User: A binder has to strip water from a small protein whose sequence mixes oily residues with many acidic ones, and repay that cost with well-matched contacts. How can a nanobody do that on the molybdopterin synthase sulfur carrier subunit from Gordonia?

The target sequence is: MAERTVTVTYFAALADRTGCRREELAVADLTVGGLRAAVLERHGRDVGELARLSLVLTGDDLVNDDAASIDSIVDLLPPFAGG

The starting nanobody is: QVQLQESGGGLVQAGGSLRLSCAASGNKISRFSMGWYRQAPGKERELVASINPLEDTNYADSVKGRFTISRDNAKNTVYLQMNSLKPEDTAVYYCAAVDVLYIYRSNPSEDHYDYWGQGTQVTVSS

Expert: In general, through close nonpolar packing and partners for any polar groups it buries. Every structure and change in binding here is a prediction, and none is a measurement. Numbering runs sequentially along each chain, with no antibody scheme. Each variant is compared with the parent sequence, meaning the best design so far.

User: What does Asn27Tyr/Asp56Glu/Ile103Ala do, with one replacement in each of the binder's CDR loops?

Expert: The starting nanobody has no reliable placement on the target, so the old residues have no assignable contacts. The combination is predicted to be deleterious. The variant is also unplaced, leaving the cause unknown.

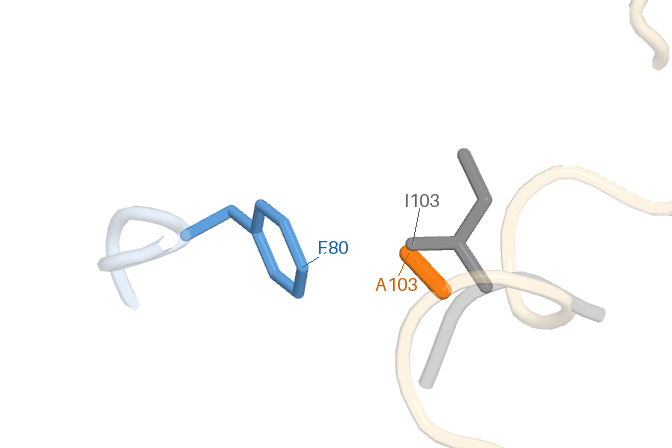
Ile103Ala near target Phe80, with the old side chain gray, the new one orange and target residues blue. Only one of the repeated predictions is pictured each time, with dashes for its possible hydrogen bonds; the discussion ignores those that don't recur across predictions.

User: And Tyr104Glu/Arg105Leu, in CDR3?

Expert: Neither old residue has a known partner. The modelled interaction gets weaker, again without a trustworthy pose. The loop loses a ring and becomes more negative, but either replacement could be responsible.

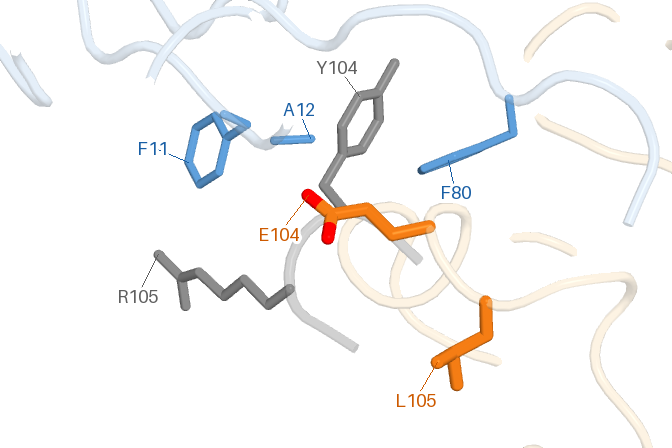
Tyr104Glu/Arg105Leu near target Phe11, Ala12 and Phe80, with the old binder laid onto the new pose.

User: What about Arg31Gln alone, in CDR1?

Expert: What the arginine touches is uncertain, and replacing it is predicted to impair binding. Glutamine has no dependable contacts either. A positive charge might suit this acidic target, though that is only an inference.

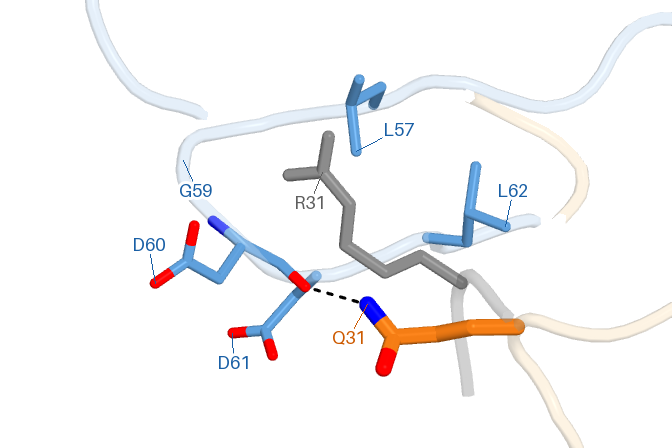
Arg31Gln with target Leu57, Asp60, Asp61 and Leu62.

User: Suppose the binder's ring grows, with Tyr104Trp?

Expert: Starting from the same unplaced tyrosine, this is predicted to be deleterious. Tryptophan keeps the aromatic character, adds bulk and drops the hydroxyl, but no convincing pose shows which matters.

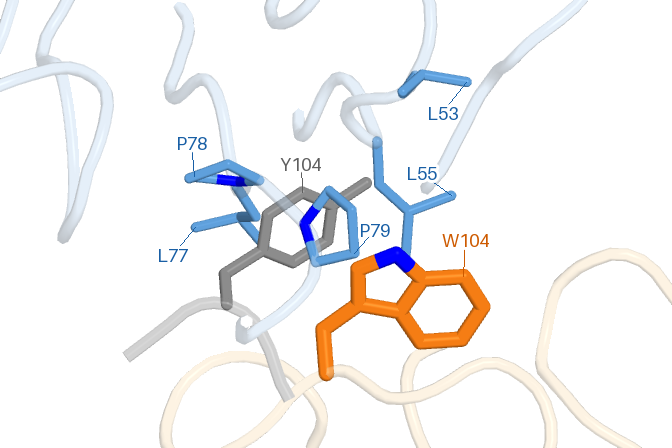
Tyr104Trp near target Leu55, Leu77 and Pro78, with the old binder laid onto the new pose.

User: How does Lys28Tyr/Arg31Ser/Leu54His fare, across CDR1 and CDR2?

Expert: None of the three has established contacts. The modelled interaction gets weaker, and the placement stays uncertain. Two positive charges and an oily side chain go at once, so their effects cannot be separated.

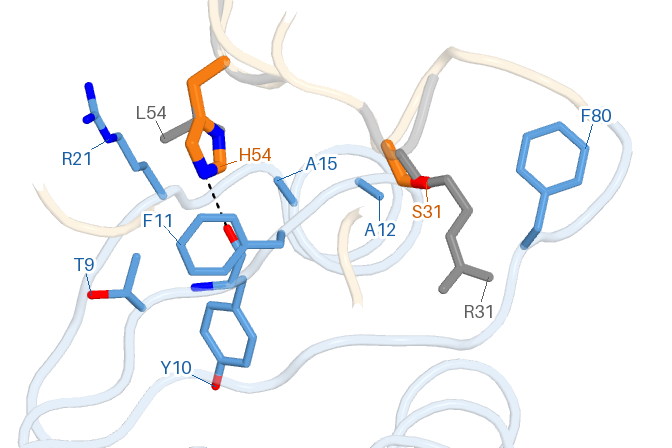
Leu54His and Arg31Ser near target Phe11, Arg21 and Phe80, with the old binder laid onto the new pose.

User: Back in CDR3, what about Leu101Ile/Tyr104Arg?

Expert: The old partners are unknown here too. The pair is predicted to impair binding. It moves a branch closer to the backbone and trades a ring for a charge, but yields no firm contacts to explain the result.

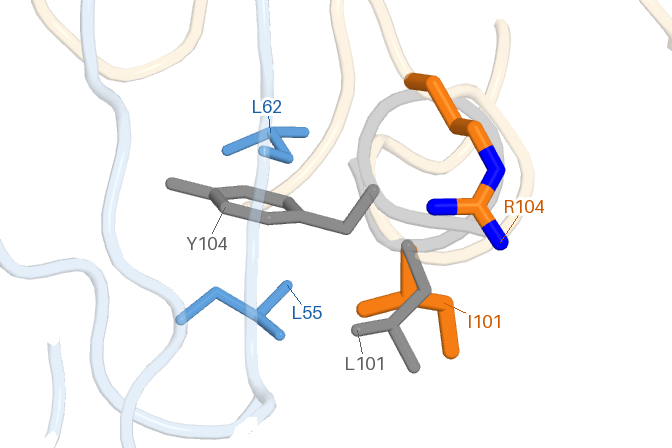
Leu101Ile/Tyr104Arg near target Leu55 and Leu62, with the old binder laid onto the new pose.

User: What if that loop gains two rings, with Leu101Phe/Ile103Tyr?

Expert: Neither aliphatic residue has a settled place on the target. Replacing them is predicted to be deleterious, and the pose remains unresolved. Extra aromatic surface alone appears insufficient.

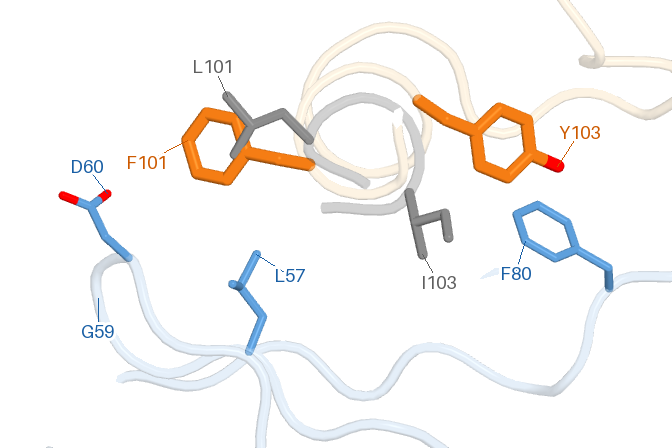
Leu101Phe/Ile103Tyr near target Leu57, Asp60 and Phe80, with the old binder laid onto the new pose.

User: And Tyr104Leu?

Expert: The tyrosine's contacts are still undefined. With leucine, the modelled interaction gets weaker and no clear pose emerges. Since tryptophan also falls short, this position may need tyrosine's particular shape or hydroxyl. The starting nanobody remains the parent sequence.

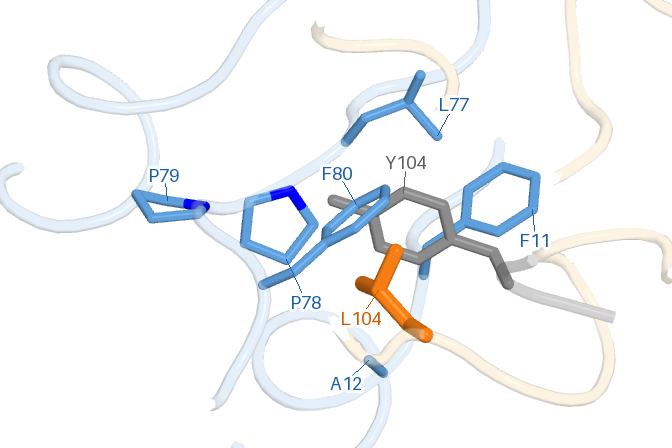
Tyr104Leu with target Phe11, Leu77, Pro78 and Phe80.

User: What happens with Leu54Phe/Glu55Gly, in CDR2?

Expert: Neither old residue has a defined contact. This pair is predicted to improve binding greatly, and it becomes the parent sequence. The nanobody now has a credible pose, with its Phe54 against target Leu55, Pro78, Pro79 and Phe80. A flat ring plausibly suits that nonpolar cluster, since proline rings pack well against aromatic faces. Binder Gly55 makes no lasting contact. It might help by removing a negative charge or freeing the loop, but this variant cannot divide the credit.

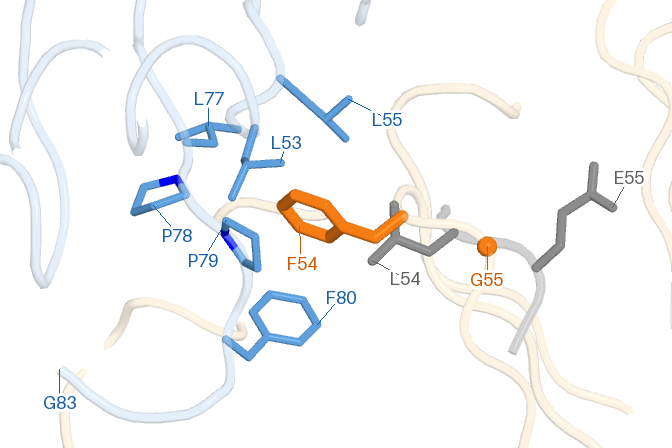
Leu54Phe/Glu55Gly with target Leu55, Pro78, Pro79 and Phe80.

User: What does Phe54Leu do, keeping the glycine?

Expert: It removes the ring that lies against that cluster, and is predicted to be strongly deleterious. Leucine reaches only target Leu55, giving up both prolines and Phe80. Binder Arg105 picks up target Phe11, evidently without compensating. This isolates Phe54 as important and suggests that its breadth matters beyond simple oiliness.

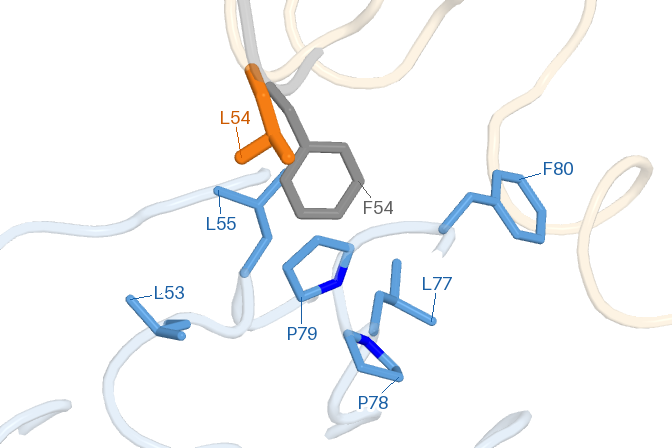
Phe54Leu with target Leu55, Pro78, Pro79 and Phe80.

User: How about Ser30Arg/Met34Val/Tyr102Ser?

Expert: Binder Ser30 only grazes target Leu62, while Met34 and Tyr102 have no persistent target contacts. The set is predicted to be beneficial and is carried forward. Arg30 now rests against target Leu62, although binder Arg31 loses its packing on target Asp60. Val34 and Ser102 make no regular contact. Arginine's long hydrocarbon stem may cover the leucine better than serine can, but the other two replacements could contribute indirectly.

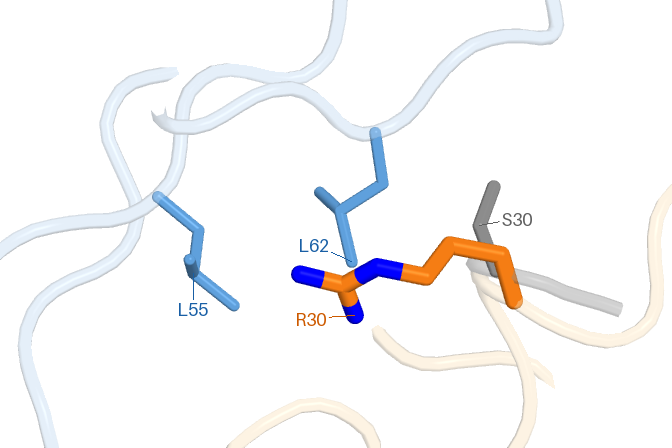
Ser30Arg with target Leu55 and Leu62.

User: What does Arg30Ser/Phe54Leu do to that parent sequence?

Expert: Arg30 leans on target Leu62, and Phe54 covers target Leu55, Pro78, Pro79 and Phe80. The modelled interaction gets much weaker. Serine just brushes Leu62 and leucine keeps only Leu55, while binder Arg31 regains its packing on target Asp60. Phe54Leu alone already carries a large predicted penalty, so this says little about Arg30's own worth.

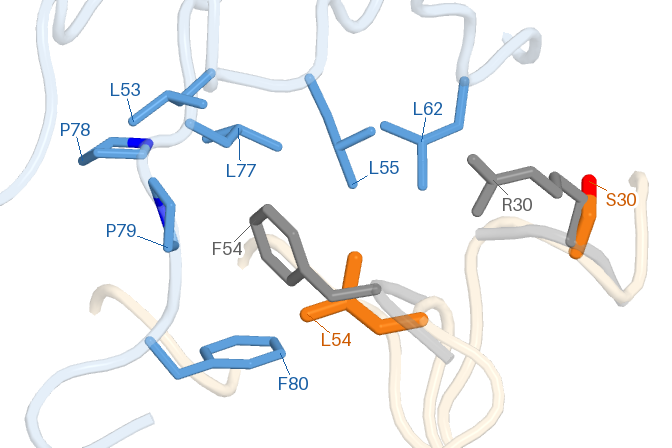
Arg30Ser/Phe54Leu with target Leu55, Leu62, Pro78 and Phe80.

User: And Arg105Tyr, in CDR3?

Expert: In the parent sequence, this arginine has no stable contact with the target. Tyrosine is predicted to improve binding and is kept. It settles against target Phe11, probably because ring-to-ring packing buries nonpolar surface with a less flexible side chain. As a single replacement, it can take the credit.

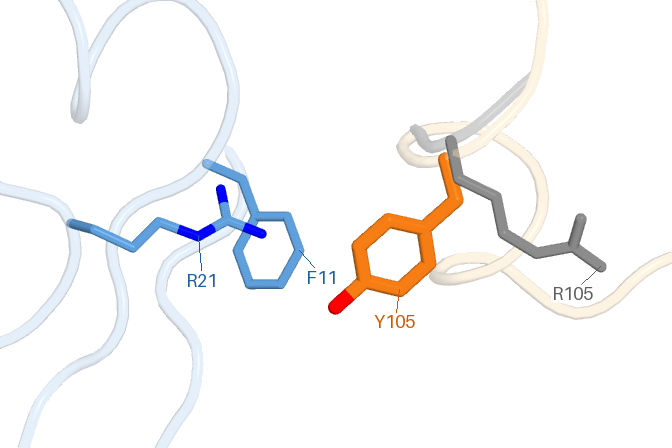
Arg105Tyr with target Phe11 and Arg21.

User: What would Phe54Thr do?

Expert: The binder's ring still spans target Leu55, Pro78, Pro79 and Phe80. Threonine is predicted to impair binding severely. It scarcely reaches Leu55, and other contacts go too: binder Arg31 and Pro53 leave target Leu62, and binder Asn52 leaves target Phe80. Arg31 gains a hydrogen bond to the backbone of target Gly59. As with leucine, the side chain seems too small to cover the cluster, and the wider losses suggest that the ring helps seat its neighbours.

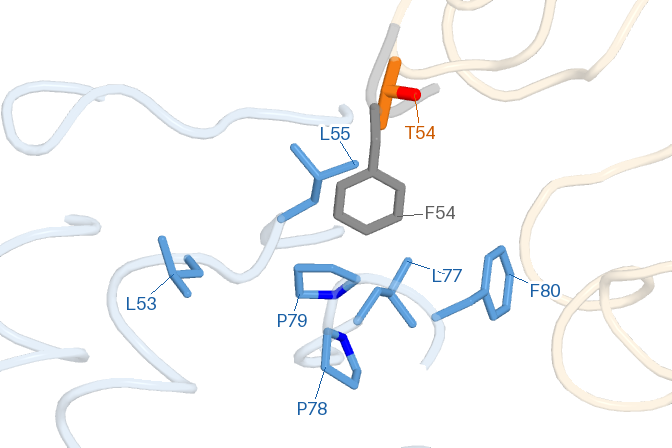
Phe54Thr with target Leu55, Pro78, Pro79 and Phe80.

User: What about Leu101Phe on its own?

Expert: Binder Leu101 nestles against target Phe11, Leu57 and Leu77. The replacement is predicted to be strongly deleterious. Phenylalanine retains only Phe11, while binder Phe54 gains contact with target Leu77. The likely problem is shape, with a rigid ring unable to fit where the branched leucine meets all three partners.

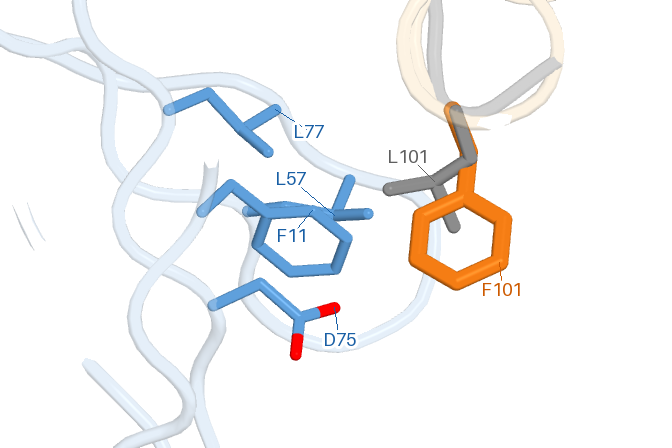
Leu101Phe with target Phe11, Leu57, Asp75 and Leu77.

User: Further along CDR3, what does Asn107Gly/Pro108Gly/Asp111Ser do?

Expert: None of these residues holds a contact with the target. The change is predicted to be neutral, and the parent sequence stays. The new residues do not engage the target either, so this stretch seems to tolerate added flexibility and a lost charge.

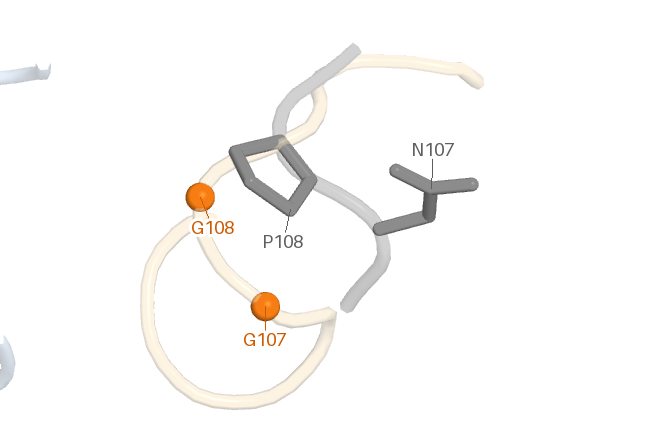
Asn107Gly and Pro108Gly, with no target residue close enough to draw.

User: And Ile29Leu/Pro108Gly/Asp111Ser?

Expert: Binder Ile29, in CDR1, lacks a consistent target partner, as do the other two. Predicted binding is essentially unchanged, and the variant is not adopted. All three replacements remain out of steady contact, which probably explains the indifference.

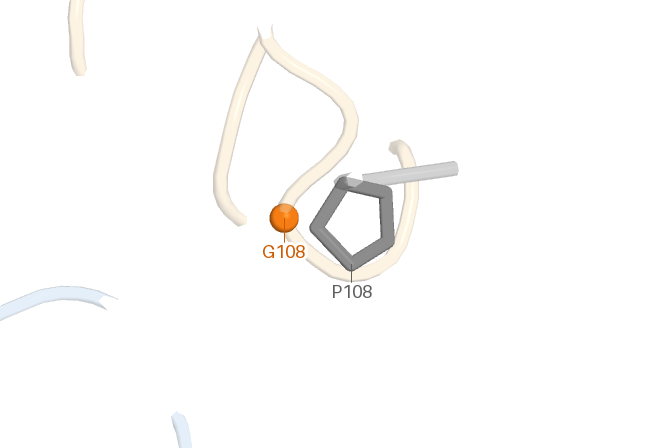
Pro108Gly, with no target residue close enough to draw.

User: What happens with Leu101Ser?

Expert: This removes the leucine lying among target Phe11, Leu57 and Leu77. The modelled interaction gets far weaker. Serine keeps only Phe11, and the binder's Val100, Ile103 and Tyr105 lose target Leu77, Phe80 and Phe11, respectively. New contacts do not make up for it: binder Phe54 meets target Leu77, Ser106 meets target Phe80, and Arg31 hydrogen-bonds to the backbone of target Gly59. With both a larger and a smaller residue faring badly, the site seems to need a closely fitting aliphatic group.

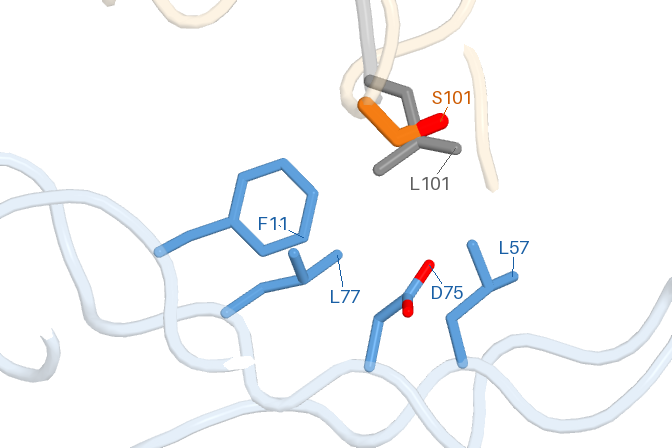
Leu101Ser with target Phe11, Leu57, Asp75 and Leu77.

User: Which design comes out best overall?

Expert: The one carrying Ser30Arg/Met34Val/Leu54Phe/Glu55Gly/Tyr102Ser/Arg105Tyr. It is predicted to bind far better than the starting nanobody, although its modelled interface is only moderately confident.

Its sequence is: QVQLQESGGGLVQAGGSLRLSCAASGNKIRRFSVGWYRQAPGKERELVASINPFGDTNYADSVKGRFTISRDNAKNTVYLQMNSLKPEDTAVYYCAAVDVLSIYYSNPSEDHYDYWGQGTQVTVSS

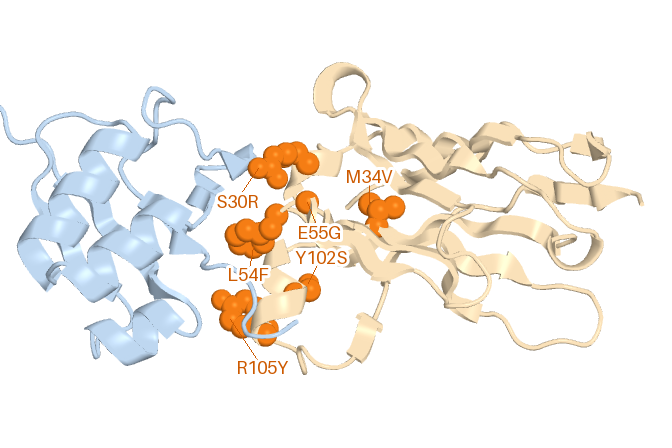
The whole final complex, with the target pale blue, the binder pale orange and side chains that differ from the start as orange spheres.

User: So what does this target want from a binder?

Expert: The predictions favor shape-matched nonpolar packing, most clearly at two binder positions: an aromatic ring at 54, against target Leu55, Pro78, Pro79 and Phe80, and leucine at 101, against target Phe11, Leu57 and Leu77. They also favor tyrosine at 105, beside target Phe11.

In the final model, binder Tyr104 touches target Phe11, Ala12, Leu77, Pro78 and Phe80, and hydrogen-bonds to the Pro78 backbone. That may explain why variants replacing it fare worse, though those comparisons lack reliable poses. Binder Val100 adds packing on target Leu77, Asn52 and Ile103 on Phe80, and Pro53 on Leu62.

CDR1 supplies long, positive side chains. Its Lys28 and Arg31 form salt bridges with target Asp61 and Asp60, respectively. Arg30 and Arg31 both lie against target Leu62, and Arg31 also reaches Leu57. The evidence for each of these residues is less direct.

The predictions argue against shrinking binder position 54, putting a ring or a small polar residue at 101, and giving up Tyr104 or the charge at 31. The replacements tried at 29, 107, 108 and 111 offer no expected gain.